The target was the NADPH-dependent FMN reductase-like domain-containing protein from Eubacteriales.

Target sequence: MKKVIECDGLIIGTPVYLNNMSGVLKNFFDRTCSWFHRTPVSQKPTLLLANTQGSGIKKTLNSVKEVMIQWGVCLTGSISRNGRNFNKPIKRHELKNFITSVNLNGYEYIPSFKEIYTYNVQRTLATNVFPVDKKYWEENNLIDSVYFKSAKINLIKKFYGNALYKFLCKVIKPIEN

Starting minibinder: MSEDDLKIEGKSLTIIYEDIDGNIRIDPVLEASAPPMTEEEAEKYLQEELLEQYKRAWKRLQKQ

Backbone model:
């Protein structure tokens, strides 16, 4: 785990089993459940590798991407291979975004609306629901923005994130203290 | 783009994968102490490392 937290770039290999990730990979992610609330790998450049004998690559990658969105990484792309092309050379265009992101330390990442949505749900839970999360988010200066400050966010996404956070804070009540 | 903007220097890369026996491994791909590499050298190095990952993954699928 220390190497995962401290590295400058992360690569995750996922085999495809029955249109999903392996049980051992899922167990690994489940052991990091606190990372959905207090991510130590935020904005880390990340590359996904998928392999299969058959179909199910897209659904499996989407399942892993859901975990990556919760972790707040910089998703730089994915590479897929199967039994017909597992020996196919990896191409420059399959690596370029990852290498570029590593050299930028994840700066200038452009998050999706889904990533902003997930961030602001977590932001609201930290603000209103979980004291241990609140401490972490405050200490890391995460509460005052719609997404991680290293990211490049246009005005429409900033408006969306702020409006979402205001709404969520209204409907998700603070715990009593 | 300057040549310095294209180099990989002082960066560590880590991979999470399933080994041939189905265990999760966390291994280095590149150590921060590694000599500087141009973008082309880094691409070639990663192409070779990731190809080995796919070959390993293929062998594991055949084992099942």

Every structure and binding outcome here was computed rather than measured.

## Round 1

We begin with p.Ile16His and p.Glu39Lys, together a predicted regression from the starting design, our first parent. On the binder's first strand, Ile16 had nestled against target Val4, Leu10 and Phe28; histidine kept the backbone hydrogen bonds but packed only against Phe28. In the binder's helix, Lys39 traded a salt bridge with target Arg92 for a hydrogen bond to Thr100. Either replacement could have been responsible.

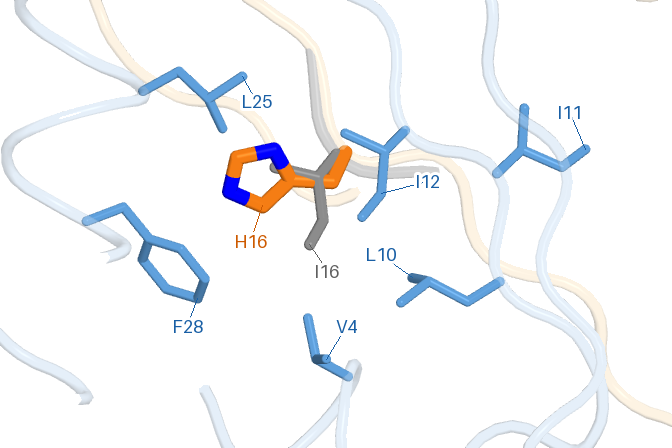
Here is p.Ile16His near target Val4, Leu10 and Phe28, with the old side chain gray, the new one orange and target residues blue. Throughout, dashed lines are the polar contacts of just the one model drawn; some don't hold up in repeat predictions, and the text doesn't count them.

## Round 2

Predicted binding strength for p.Glu18Val seemed level with the parent, which stayed. This strand position gave up a hydrogen bond to target Ser22 and leaned on Pro15 instead, perhaps an even exchange.

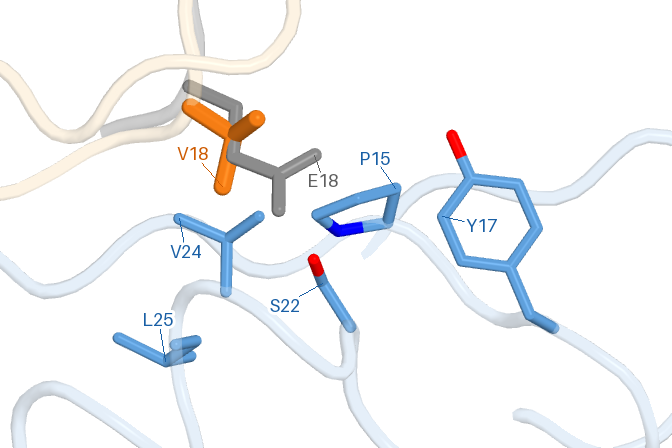
The p.Glu18Val replacement beside target Pro15 and Ser22.

## Round 3

For modelled binding, p.Ile16Asn was detrimental. Asparagine touched target Ile12 and hydrogen-bonded to the Gly13 backbone, but abandoned Val4, Leu10 and Phe28. A polar amide probably made a poor cover for that greasy patch.

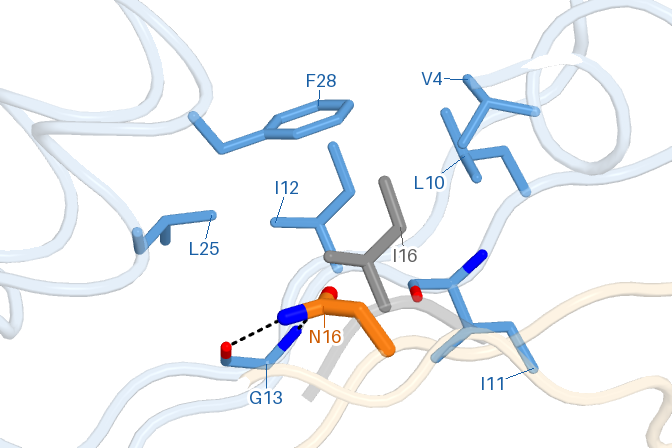
The p.Ile16Asn replacement among target Val4, Leu10, Gly13 and Phe28.

## Round 4

With p.Lys7Thr, p.Glu40Asn and p.Leu46Glu, predicted affinity decreased sharply. Binder positions 7 and 40 had only grazed the target, whereas Leu46, in the helix, had rested on target Phe98 and Ile99. Glutamate held no stable contact there, the binder shifted, and its Gln47 let go of target Ile90. A charge facing hydrophobic residues was the likeliest cause, though it was not tested alone.

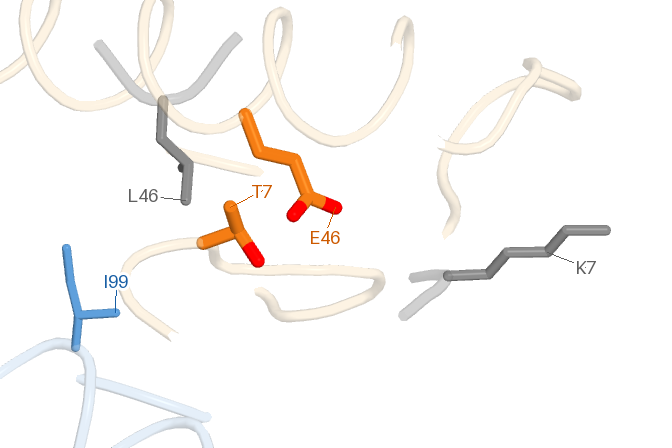
The p.Leu46Glu and p.Lys7Thr replacements with target Ile99, the old binder overlaid on the new pose.

## Round 5

Next came p.Glu39His and p.Leu51Tyr: essentially no predicted change, so the parent remained. Along the binder's helix, His39 lost the salt bridge to target Arg92 but met Ile99, while Tyr51 stayed against target Asn87 and added a hydrogen bond to it. Gains and losses may have cancelled.

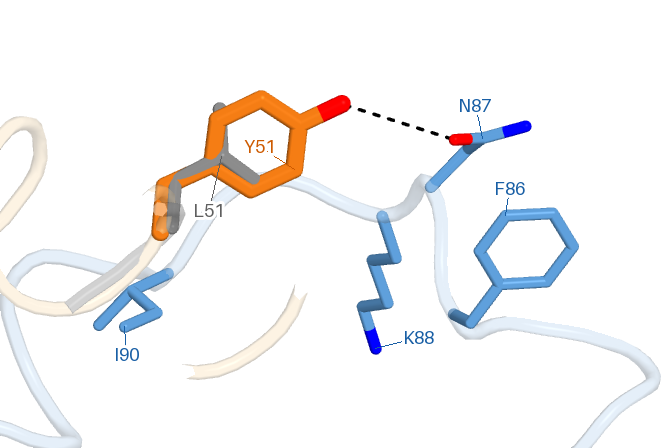
The p.Leu51Tyr replacement near target Asn87 and Ile90.

## Round 6

Computed binding strength for p.Ser12His with p.Glu39Ile seemed higher, and this variant became the parent. On the first strand, His12 kept the backbone pairing with target Asp8 and Gly9, exchanging serine's side-chain hydrogen bonds for packing against Cys7. Binder Ile39 lay against target Arg92 and Ile99, suggesting that nonpolar contact could stand in for the salt bridge. Neither replacement could be credited alone.

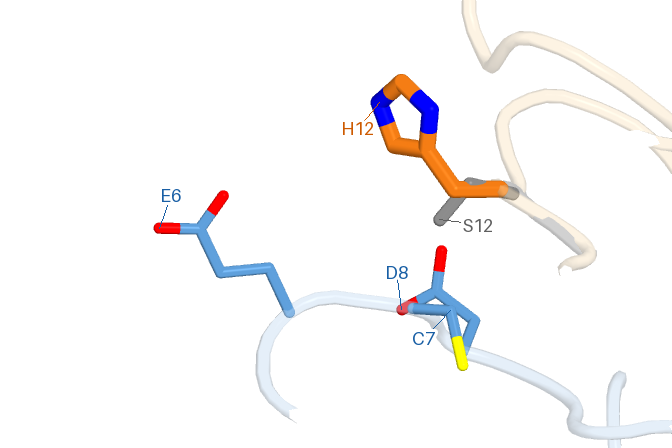
The p.Ser12His replacement beside target Glu6, Cys7 and Asp8.

## Round 7

For predicted binding, p.Tyr54Phe was beneficial, and it was carried forward. In the parent, this helix residue had contacted target Gln53 and Phe86. Phenylalanine settled among target Leu49, Asn51, Ile79, Ser80, Arg81 and Ile90. Removing the hydroxyl plausibly made the ring easier to bury, although tyrosine had occupied much the same pocket in the starting design.

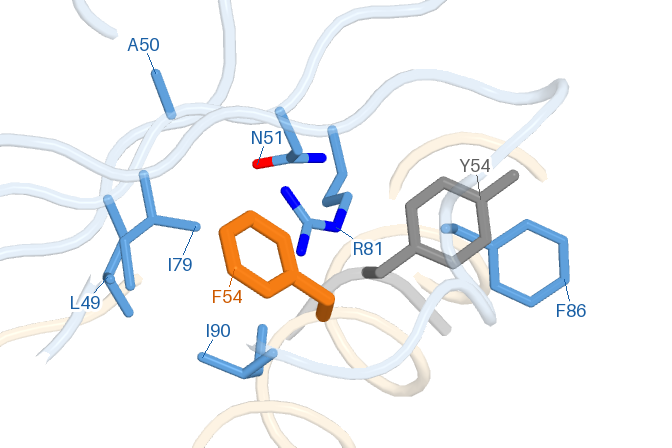
The p.Tyr54Phe replacement among target Leu49, Ile79 and Ile90, the old binder overlaid on the new pose.

## Round 8

With p.Lys11Trp, p.Leu13Thr and p.Glu18Tyr, expected affinity fell steeply. The binder's loop residue 11 lost its hydrogen bond to target Asn105, and the smaller Thr13 no longer reached target Val102. Binder Tyr18 gained packing but surrendered hydrogen bonds to target Tyr17 and Ser22. The added rings apparently could not offset these losses.

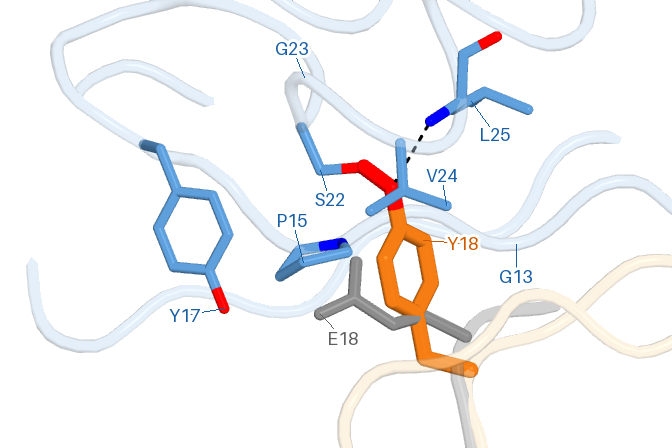
The p.Glu18Tyr replacement near target Pro15, Tyr17, Ser22 and Val24.

## Round 9

Then came p.Ile15Leu, p.Ile26Lys and p.Leu50Ser: a large predicted regression. Binder Leu15 still touched target Ile11. On the second strand, however, Lys26 lost target Phe28, and in the helix, Ser50 left target Ile11, Leu49 and Ile90 behind. Stripping hydrophobic contact from both regions probably did the damage.

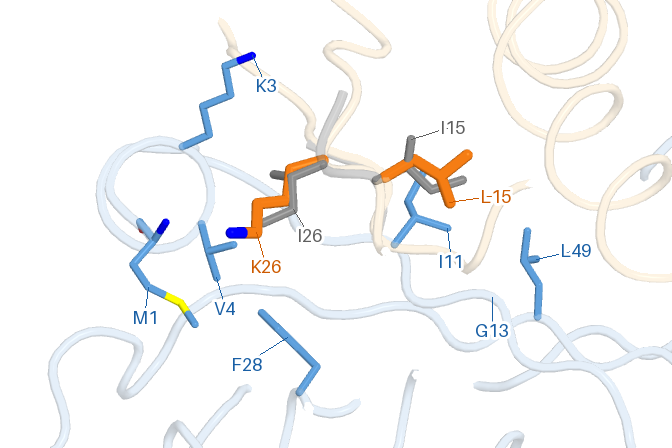
The p.Ile26Lys and p.Ile15Leu replacements with target Val4, Ile11 and Phe28.

## Round 10

Modelled binding strength for p.Ile15Leu with p.Leu51Arg seemed level with the parent, and neither was kept. Leu15 again preserved the contact with target Ile11, making it an unlikely culprit in the previous round. Binder Arg51 hydrogen-bonded to the backbone of target Asn87 and lay against Pro89, so that loop appeared to tolerate a polar neighbor.

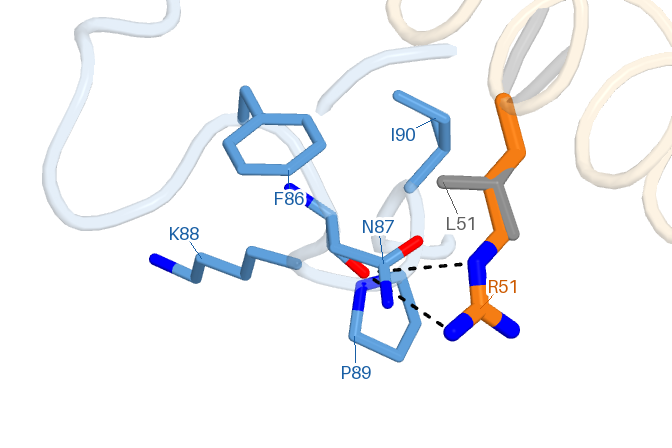
The p.Leu51Arg replacement beside target Asn87, Lys88 and Pro89.

## Round 11

For computed binding, p.Ile15Glu with p.Ile16Val was detrimental. Binder Glu15 still met target Ile11, but brought a charge to a nonpolar partner. Val16, one carbon smaller than isoleucine, retained target Phe28 while losing Val4, Leu10 and Ile12. Either the charge or the shorter reach might explain the result.

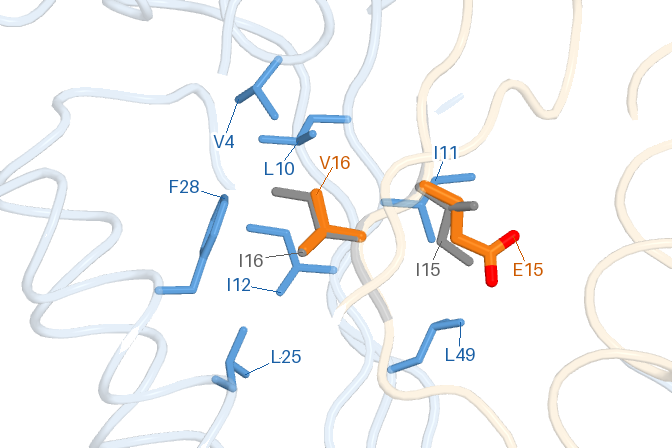
The p.Ile16Val and p.Ile15Glu replacements among target Val4, Leu10, Ile11 and Phe28.

## Round 12

With p.Ile16Trp, p.Gly22Phe and p.Phe54Gln, predicted affinity decreased greatly. The binder could not be placed reliably, so contacts offered no explanation. On chemical grounds, the new rings might have crowded its strands, while glutamine removed the ring that had filled the pocket around target Leu49.

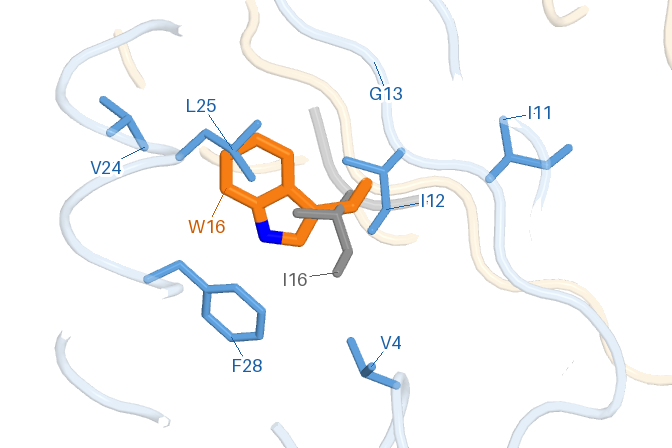
The p.Ile16Trp replacement with target Val4, Ile12 and Phe28.

## Round 13

The combination of p.Asp5Gln, p.Ile16His and p.Gln64Trp was a large modelled regression. Binder position 5 made no lasting contact before or after, and the terminal Trp64 lost a hydrogen bond to target Tyr17. His16 kept its backbone pairing but none of its packing, and binder Ile26 came away from target Val4 and Phe28. Strand pairing, it seemed, needed side-chain support.

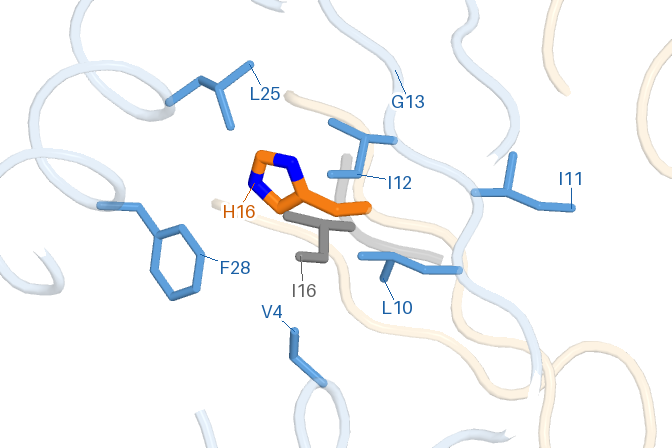
The p.Ile16His replacement among target Val4, Leu10, Ile12 and Phe28.

## Round 14

Expected binding strength for p.Lys7Ala seemed level with the parent, which was retained. Both residues merely brushed target Asn103, so this loop side chain probably contributed little.

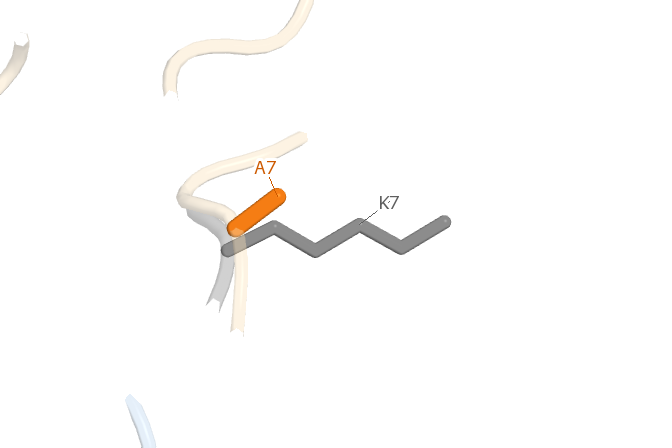
The p.Lys7Ala replacement, with no target residue near enough to draw.

## Round 15

For predicted binding, p.Ile8Phe was neutral, and it was not adopted. This loop position kept target Ile99 and exchanged Asn103 for Val102, suggesting room for either hydrophobic shape.

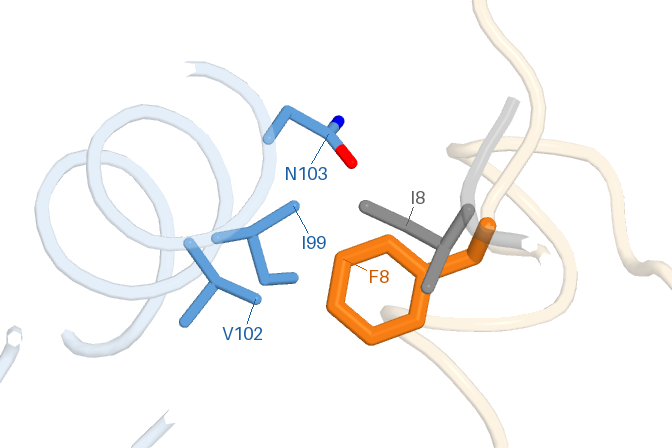
The p.Ile8Phe replacement near target Ile99, Val102 and Asn103.

## Round 16

With p.His12Ser, p.Ile24Leu and p.Leu51His, computed affinity increased, giving a new parent. Binder Ser12 restored its side-chain hydrogen bonds to target Asp8, and Leu24, on the second strand, still covered target Val24, Leu25 and Phe28. Binder His51 hydrogen-bonded to the backbone and side chain of target Asn87 while packing along Asn87, Lys88 and Pro89. A polar ring may have suited that loop, but no variant isolated its effect.

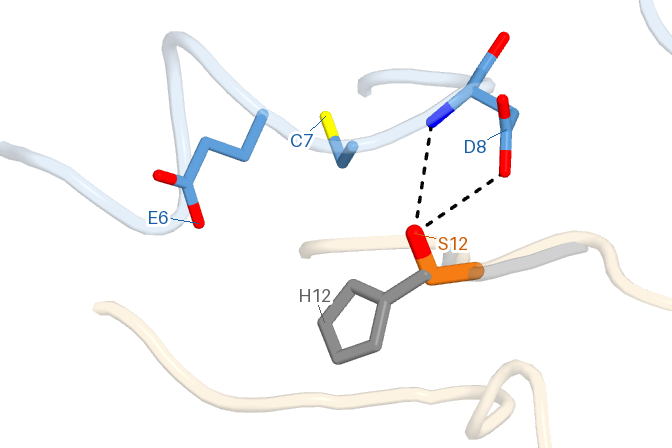
The p.His12Ser replacement beside target Cys7 and Asp8.

## Round 17

Together, p.Leu24Trp, p.Val29Met and p.Leu50Tyr gave a large predicted regression. Binder Trp24 kept the same partners, Met29 reached target Ile11, and Tyr50 left target Ile90 for Gly13 and the Thr14 backbone while retaining Leu49. Elsewhere, binder Ile16 lost target Ile12, and binder Glu43 lost its salt bridge to target Arg92. The extra bulk may have disturbed the fit, though the contacts identified no single cause.

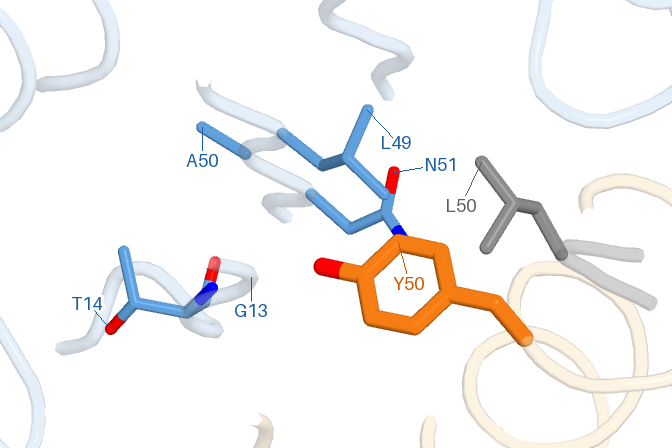
The p.Leu50Tyr replacement near target Gly13, Thr14 and Leu49, the old binder overlaid on the new pose.

## What the predictions favored

The best design came from round 16 and was predicted to bind far better than the start. It carried p.Ile24Leu, p.Glu39Ile, p.Leu51His and p.Tyr54Phe.

Final sequence: MSEDDLKIEGKSLTIIYEDIDGNLRIDPVLEASAPPMTIEEAEKYLQEELHEQFKRAWKRLQKQ

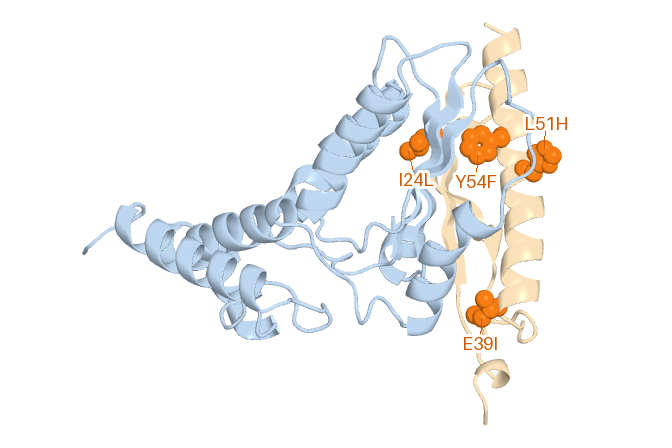
The final complex, with the target pale blue, the binder pale orange and side chains that differ from the start as orange spheres.

So what did this target want? The predictions favored a binder strand, residues 12 to 16, paired with the target backbone from Asp8 to Gly13 and supported by aliphatic side chains. Binder Ile16, Leu24 and Ile26 covered the patch around target Phe28, and every variant that replaced Ile16 fared worse. Binder Leu13 and Leu46 met target Phe98, while Leu50 and Phe54 covered target Leu49 and Ile90. Phenylalanine at 54 was the only improvement shown in isolation.

Polar groups fitted around that core: binder Ser12 at target Asp8, Glu43 at target Arg92 and His51 at target Asn87. Binder positions 7, 8, 18, 39 and 51 allowed some variety. At 16, 26, 46 and 50, the predictions favored medium-sized hydrophobic residues and, mostly through combined replacements, argued against charged, polar, smaller or much bulkier ones.